The target is a DUF2442 domain-containing protein from Sphingobium, or possibly one domain of it. Its site centres on a largely nonpolar helical stretch, bordered by loops and charged side chains.

Target sequence: MFVNARICDVTFAGRQVQFELADDRIVIVPLEWFPILALSPAGDREVYQIEDDGRAVVWPRLGERITVDGILLTRTPPGFGDCDG

The binder is an antibody Fv, with heavy (HC) and light (LC) chains each numbered sequentially.

Starting design: VH: QVQLQQSGPRLVRPSQTLSLTCAISGDSISSERSYWSWIRQSPSRGLEWLGRTRVGFFPSNDYAVSVKSRITVNPDTSRNQFTLQLNSVTPEDTALYYCARSVLSTDEGVGFAFDYWGQGTLVTVSS VL: QSALTQPASVSGSPGQSITISCTGTSSDVGLLLGVNWYQQHPDKAPKVLLYEVSKRPSGVSSRFSGSKSGNTASLTISGLQAEDQADYHCSSLAPGNYEVFGGGTKLTVL

Co-folded model of the target and the binder:
Amino acid sequence: MFVNARICDVTFAGRQVQFELADDRIVIVPLEWFPILALSPAGDREVYQIEDDGRAVVWPRLGERITVDGILLTRTPPGFGDCDG
Amino acid sequence: QVQLQQSGPRLVRPSQTLSLTCAISGDSISSERSYWSWIRQSPSRGLEWLGRTRVGFFPSNDYAVSVKSRITVNPDTSRNQFTLQLNSVTPEDTALYYCARSVLSTDEGVGFAFDYWGQGTLVTVSS
Amino acid sequence: QSALTQPASVSGSPGQSITISCTGTSSDVGLLLGVNWYQQHPDKAPKVLLYEVSKRPSGVSSRFSGSKSGNTASLTISGLQAEDQADYHCSSLAPGNYEVFGGGTKLTVL
């Protein structure tokens, strides 16, 4: 169980998505984790709503929903561990 | 260089489970940008996407509504392969089954299209 | 029924240009997210021809081009050749991370 993390903003920068949390942490993840967002026009992916008291972000036009628990509960895949650029 | 090699039975009886395996070479099933799908093709329905798995740091599974209650796509990272399980099959599940990769990266040159396909496995569901 | 509509068949003569359409509904976000095109020869797996509406992978002839207007994507094949005789499929990513395909188009080169 993780602390009561809440998303308050979403920013797209290059090939990255940045989730700003209510406690000023920023979670930066690859845009490639979210094919719908990666393929969408920039204008459409910038139209989102923060839901469930910051526990989810929804893009109504794109049909995408991302939870704060989803982006914080990542796992290291077997054999992954080198930075290779 | 990426190759997808399929295996599995070609005849399945109604009500049983269809199981197919897709072995991957030239890429890792755990690649951050790779998504692994099963797609089938029949004369009456054309190409029909069934489901997808992604391993990576942000794992996911997505399934077509038409089969969502009956399908599982499982990665096997130790063998670098993934499987299709389709439960409670009927003759309408008779089709040519493909596994395929989609890659969400411009480095590969195909966006999120299915750039590599298995050889296909014709599965007949009949008594 | 396919979520994307393609003509069942088209035909043309060597050297001509032909266009294959792929139409979604206005509520089909898949056209918003781009369209992919595949060529499939008999007894072969499909092979990607175009992605993101109009982009060509390395090794695909510039005779293949793509466009989109509103809810309709088009694949145009110029300078038809006998080896272009195949089935052609469009696809798109739809809301909810579903892939959808068109019904396919059989191209006959006369």
């Amino acid at each position: 169980m993780f602390v009561n993390a809440r998303i308050c903003d979403v920013t797209f920068a290059g090939r990255q998505v940045q989730f700003e949390l209510a406690d000023d942490r920023i979670v930066i993840v690859p845009l490639e984790w979210f094919p719908i967002l990666a393929l969408s026009p920039a204008g459409d992916r910038e139209v989102y709503q923060i839901e469930d008291d910051g526990r989810a972000v929804v893009w109504p036009r794109l049909g995408e929903r991302i939870t704060v628990d989803g982006i914080l509960l990542t796992r290291t895949p077997p054999g992954f561990g080198d930075c290779d650029g | 260089q990426v190759q997808l090699q399929q295996s599995g039975p070609r005849l399945v009886r109604p009500s049983q489970t269809l199981s197919l395996t897709c072995a991957i070479s030239g890429d890792s099933i755990s690649s951050e940008r790779s998504y692994w799908s099963w797609i089938r093709q029949s004369p009456s329905r054309g190409l029909e996407w069934l489901g997808r798995t992604r391993v990576g740091f942000f794992p996911s599974n997505d399934y077509a509504v038409s089969v969502k209650s009956r399908i599982t796509v499982n990665p096997d990272t130790s063998r670098n392969q993934f499987t299709l399980q389709l439960n409670s099959v009927t003759p309408e599940d008779t089709a040519l089954y493909y596994c395929a990769r989609s890659v969400l990266s411009t480095d590969e040159g195909v966006g999120f299209a299915f750039d590599y396909w298995g050889q296909g496995t014709l599965v007949t569901v009949s008594s | 029924q396919s979520a994307l509509t393609q003509p069942a068949s088209v035909s043309g003569s060597p050297g001509q240009s032909i266009t294959i359409s792929c139409t979604g509904t206005s509520s089909d976000v898949g056209l918003l997210l781009g369209v992919n095109w595949y060529q499939q020869h008999p007894d072969k797996a499909p092979k990607v021809l175009l992605y993101e509406v109009s982009k060509r992978p390395s090794g695909v002839s510039s005779r293949f081009s793509g466009s989109k207007s509103g809810n309709t994507a088009s694949l145009t094949i110029s300078g038809l050749q006998a080896e272009d005789q195949a089935d052609y499929h469009c696809s798109s990513l739809a809301p909810g991370n579903y892939e959808v395909f068109g019904g396919g188009t059989k191209l006959t080169v006369l």

All structures and outcomes here come from computation, not experiment. Each variant is built on the best design so far, the incumbent, and compared with it.

Problem: Tighter or looser predicted binding after HC L104→I + LC L31→Q?

Solution: Much looser, and the complex cannot be reliably modelled. HC L104 in CDR-H3 rests against target E32, P35, A38 and L39, whereas LC L31 has no steady partner. Isoleucine's earlier branch may fit that patch poorly, though the pair leaves the cause open.

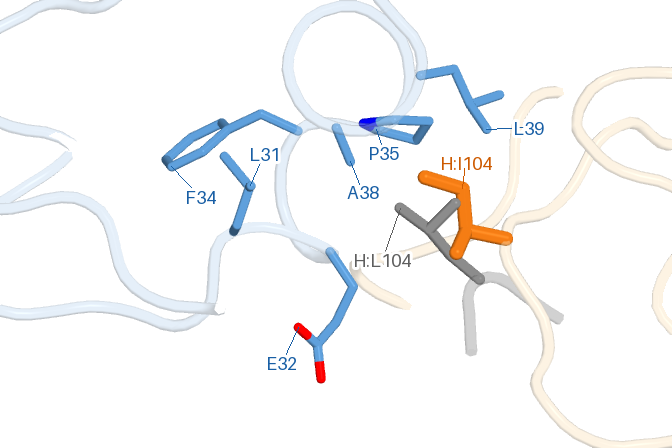
HC L104→I beside target E32, P35, A38 and L39, with the old side chain gray, the new orange and the target blue. In every panel, a dashed line is a polar contact in that particular model; only those that persist from model to model count as bonds in the text.

Problem: Up, down or flat: how does HC G56→W + LC L93→I affect modelled binding?

Solution: Far down, again without a dependable structure. HC G56 grazes target R75 and P77, where tryptophan may lack room, and LC L93 covers target P35, I36 and L39. Either substitution could be responsible.

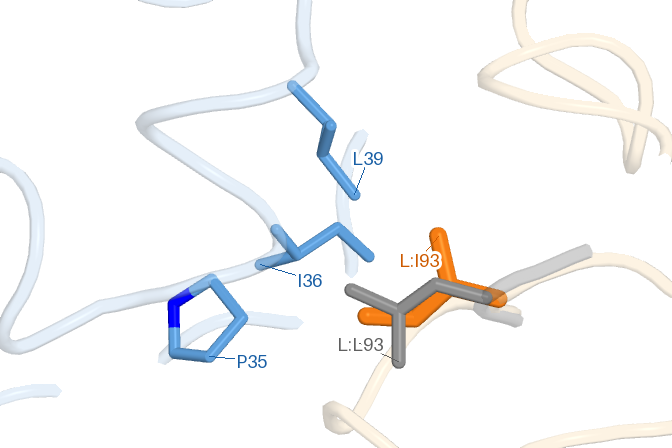
LC L93→I beside target P35, I36 and L39.

Problem: Pick the word for the HC R33→F variant's predicted binding: stronger or weaker?

Solution: Stronger, making this the incumbent. In CDR-H1, arginine leans only on target E32, while phenylalanine also reaches target P30 and W33. A flat, nonpolar ring probably suits those proline and tryptophan surfaces.

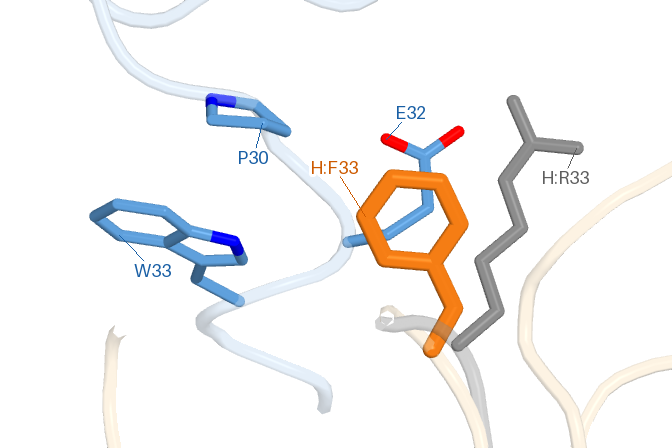
HC R33→F beside target P30, E32 and W33.

Problem: Should we expect tighter or looser binding after HC E32→D + LC N97→Q?

Solution: Much looser. LC Q97 gains a hydrogen bond to target E64, but HC D32 loses the one to target W33, plausibly because aspartate is a carbon shorter. HC F57 also parts from target F80, and LC L93 from target L39. The losses apparently outweigh the gain.

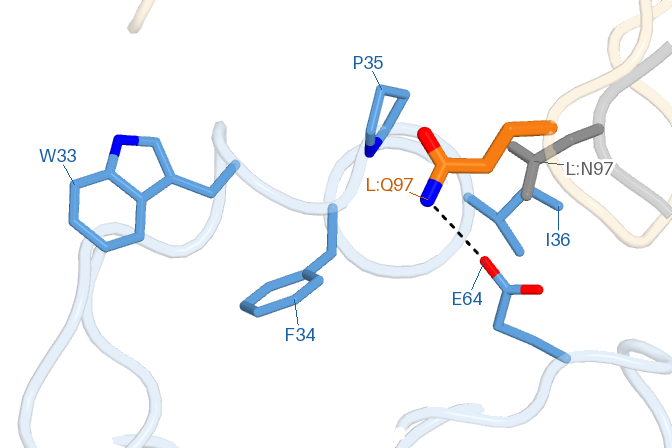
LC N97→Q beside target I36 and E64.

Problem: Does HC R54→Y send computed binding up or down, or leave it flat?

Solution: Down. This CDR-H2 arginine only brushes target E32 and W33; tyrosine brushes just the latter, and HC F57 loses target F80. Such light contacts explain little, but positive charge near target E32 may matter.

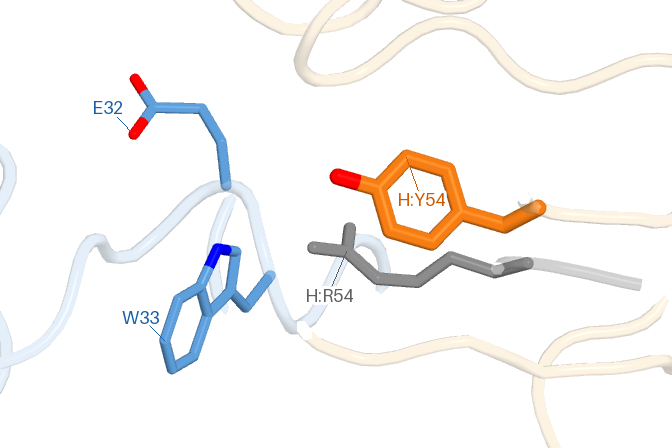
HC R54→Y beside target E32 and W33.

Problem: Stronger or weaker: which describes predicted binding with HC F33→S?

Solution: Weaker. Serine hydrogen-bonds to target E32 but gives up the ring's packing against target P30, E32 and W33. Covering this surface seems worth more than a polar bond that water could also supply.

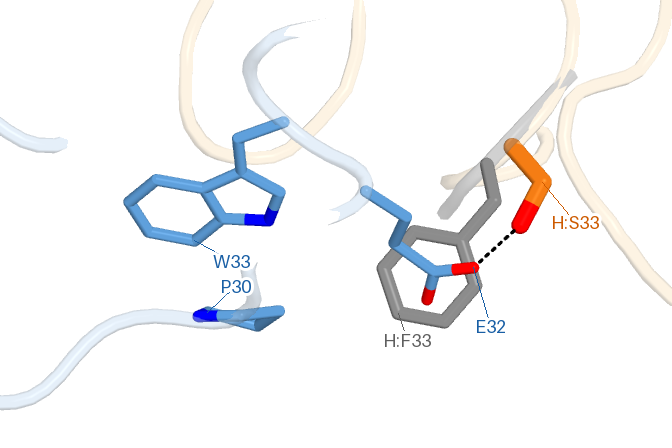
HC F33→S beside target P30, E32 and W33.

Problem: Tighter or looser modelled binding after HC Y35→I?

Solution: Much looser. Tyrosine hydrogen-bonds to the backbone of target E32 and W33 while lying against target P35. Isoleucine, shorter and without a hydroxyl, holds none of these, and HC F57 loses target F80. Hydrophobicity alone appears insufficient here.

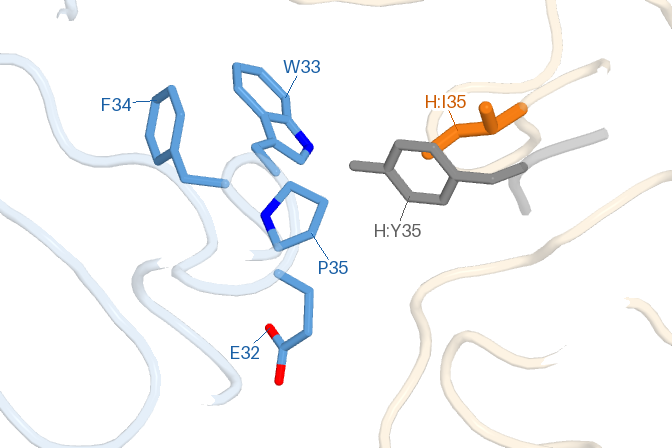
HC Y35→I beside target E32, W33 and P35.

Problem: Up, down or flat for predicted binding with LC L32→V + LC L93→G?

Solution: Far down, with no trustworthy placement of the binder. LC L32 merely skims target P41, D44, R61 and L62, but LC L93 sits against target P35, I36 and L39. Glycine could leave a hollow there, although neither substitution is tested alone.

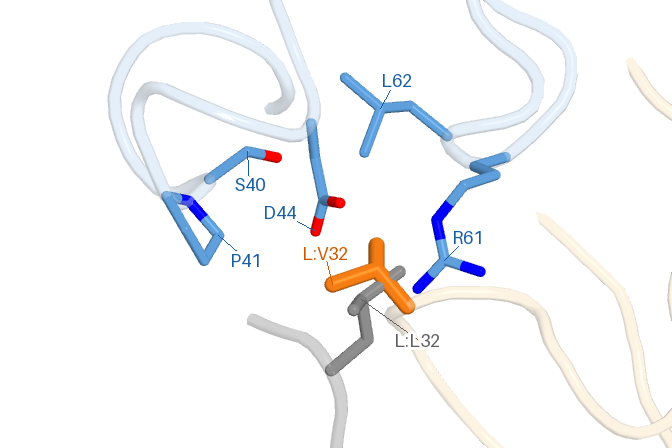
LC L32→V beside target P41, D44, R61 and L62.

Problem: Pick the word for the LC L33→D variant's computed binding: stronger or weaker?

Solution: Neither; about equal, so the incumbent stays. Leucine's packing against target I36, L39 and S40 gives way to a hydrogen bond between the backbones of LC D33 and target L39. LC L32 picks up target S40, while HC F57 loses target F80. The exchanges may roughly cancel.

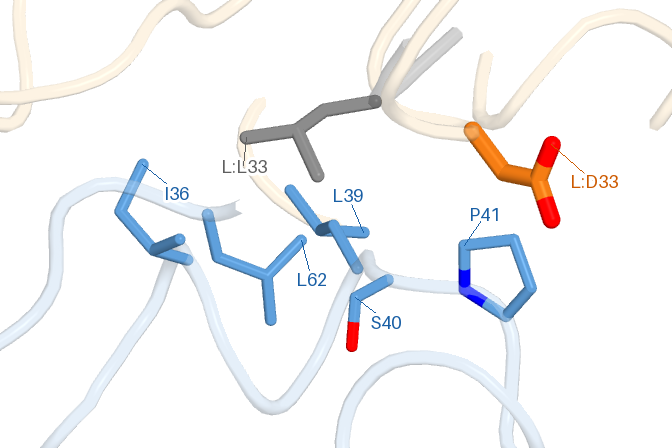
LC L33→D beside target I36, L39 and S40.

Problem: Is binding predicted to tighten or loosen after HC E32→Y + HC R54→L?

Solution: It loosens greatly. HC Y32 only grazes target W33, without glutamate's hydrogen bond, and HC L54 finds no steady partner. HC F58 also loses that tryptophan, and HC F57 loses target F80. A disrupted grip around target W33 is the likely cause.

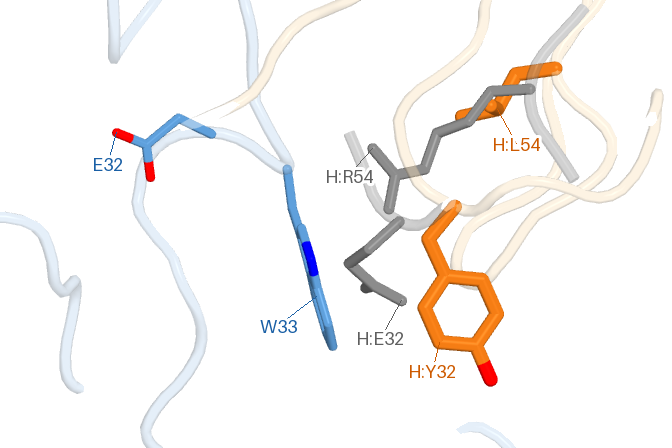
HC E32→Y + HC R54→L beside target E32 and W33.

Problem: Up, down or flat: how does HC F57→G + HC S60→R affect predicted binding?

Solution: Up, and both substitutions enter the incumbent. Glycine surrenders the ring's packing against target W33, P77 and F80, but arginine forms a salt bridge with target E64 where serine had no steady contact. HC E32 settles against target W33 and HC F58 reaches target I66, while HC Y35 loses its bond to target E32 and HC F112 leaves target L39. The charge pair, a more flexible CDR-H2, or both may explain the gain.

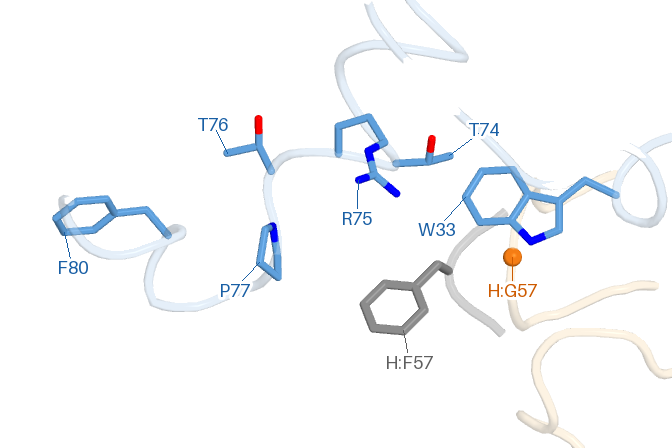
HC F57→G beside target W33, T74, P77 and F80.

Problem: Stronger or weaker modelled binding with LC L33→Q + LC L93→I?

Solution: Neither, and the incumbent stands. Isoleucine keeps leucine's partners, target P35, I36 and L39, and glutamine rests against target P41. HC Y35 and HC F112 recover their lost contacts and LC N97 bonds to the backbone of target I36, while LC E52 leaves target L39. Added contacts need not improve a design.

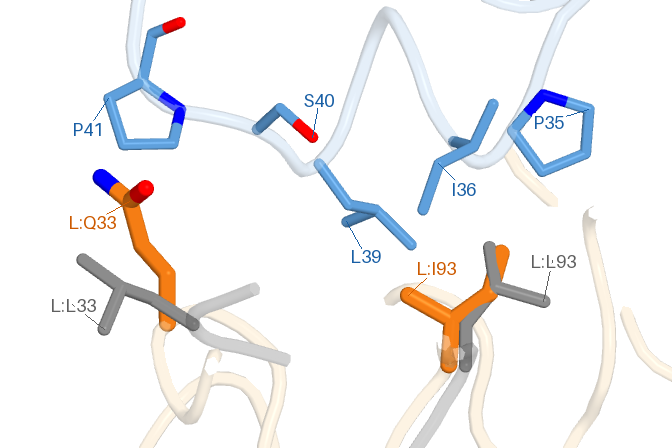
LC L33→Q + LC L93→I beside target P35, I36, L39 and P41.

Problem: Tighter or looser computed binding after HC G57→A + LC L93→D?

Solution: Much looser. Alanine meets target W33, but HC E32 and HC R54 lose their hydrogen bonds to that residue. Aspartate keeps target L39 while losing target P35 and I36, and its charge is probably costly on this nonpolar patch. Both substitutions may contribute, despite contacts gained by HC Y35 and HC L104.

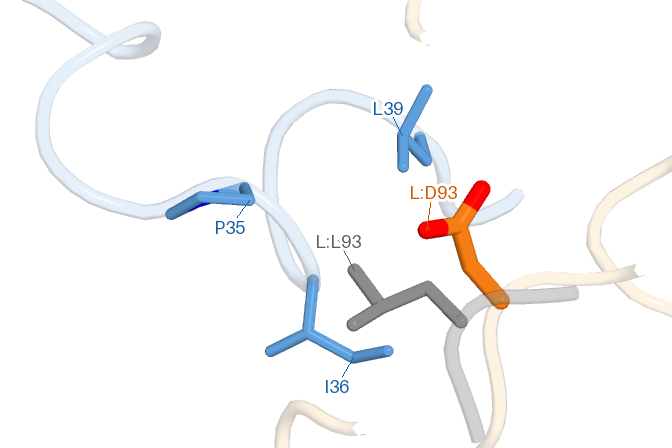
LC L93→D beside target P35, I36 and L39.

Problem: Is predicted binding up, down or flat with LC L31→Q alone?

Solution: Flat, so leucine stays. Either side chain only skirts target P41 and D44. This points to HC L104→I as the trouble in the first variant, although the incumbent has changed since then.

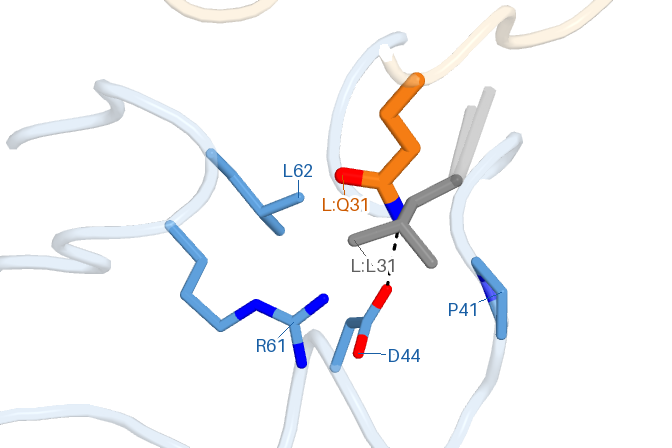
LC L31→Q beside target P41 and D44.

Problem: Pick the word for expected binding with HC R54→K + LC L33→T: stronger or weaker?

Solution: Stronger, and the incumbent takes both. Lysine keeps the positive charge but drops arginine's packing and backbone hydrogen bond at target W33. Threonine nestles against target L39, which leucine by now only brushes. LC D28 and LC V29 engage target R61, and HC F58 reaches target T74. The smaller threonine may let CDR-L1 settle closer, but the credit belongs to the pair.

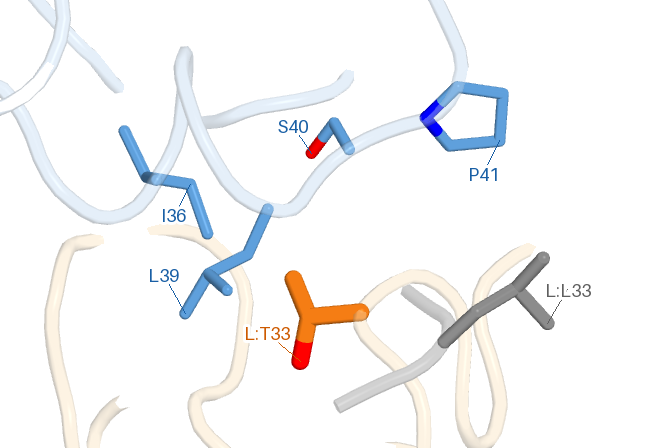
LC L33→T beside target I36, L39, S40 and P41.

Problem: Tighter or looser predicted binding after HC P59→E + LC L93→I?

Solution: Looser. Neither residue at HC 59 holds the target steadily. Isoleucine adds target L39, and LC T33 and LC N97 gain hydrogen bonds to the target backbone, yet CDR-L1 loses contacts with target R61 and P41. That loss, or removing proline's stiffness from CDR-H2, may be responsible.

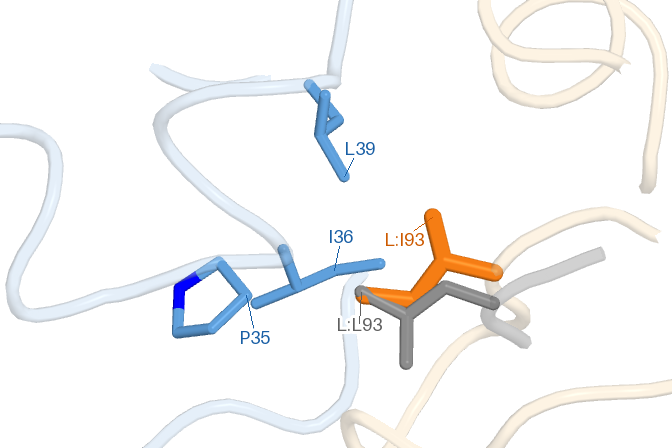
LC L93→I beside target P35, I36 and L39.

The best design overall carries HC R33→F + HC R54→K + HC F57→G + HC S60→R + LC L33→T, and is predicted to bind far better than the start, with a confidently modelled interface.

Final design: VH: QVQLQQSGPRLVRPSQTLSLTCAISGDSISSEFSYWSWIRQSPSRGLEWLGRTKVGGFPRNDYAVSVKSRITVNPDTSRNQFTLQLNSVTPEDTALYYCARSVLSTDEGVGFAFDYWGQGTLVTVSS VL: QSALTQPASVSGSPGQSITISCTGTSSDVGLLTGVNWYQQHPDKAPKVLLYEVSKRPSGVSSRFSGSKSGNTASLTISGLQAEDQADYHCSSLAPGNYEVFGGGTKLTVL

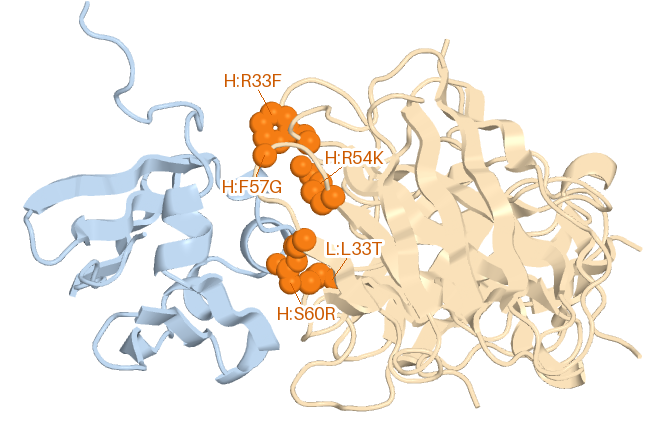
The whole final complex, with the target pale blue, the binder pale orange and side chains that differ from the start as orange spheres.

What, then, does this target want? Around target W33, the predictions favor aromatic rings at HC 33 and HC 58, with hydrogen bonds from glutamate at HC 32 and tyrosine at HC 35. Across target P35, I36 and L39, they favor nonpolar cover from leucines at HC 104 and LC 93 and phenylalanine at HC 112.

At the margins, they favor arginine at HC 60 facing target E64, together with glycine at HC 57, and lysine at HC 54 together with threonine at LC 33, each supported only as a pair. LC 31 and LC 33 tolerate polar side chains.

The predictions argue against losing the rings at HC 33 and HC 35, or placing tyrosine at HC 54. Less certainly, since the evidence comes from paired substitutions, they discourage replacing HC E32 or HC L104, adding bulk at HC 56, and putting glycine or aspartate at LC 93.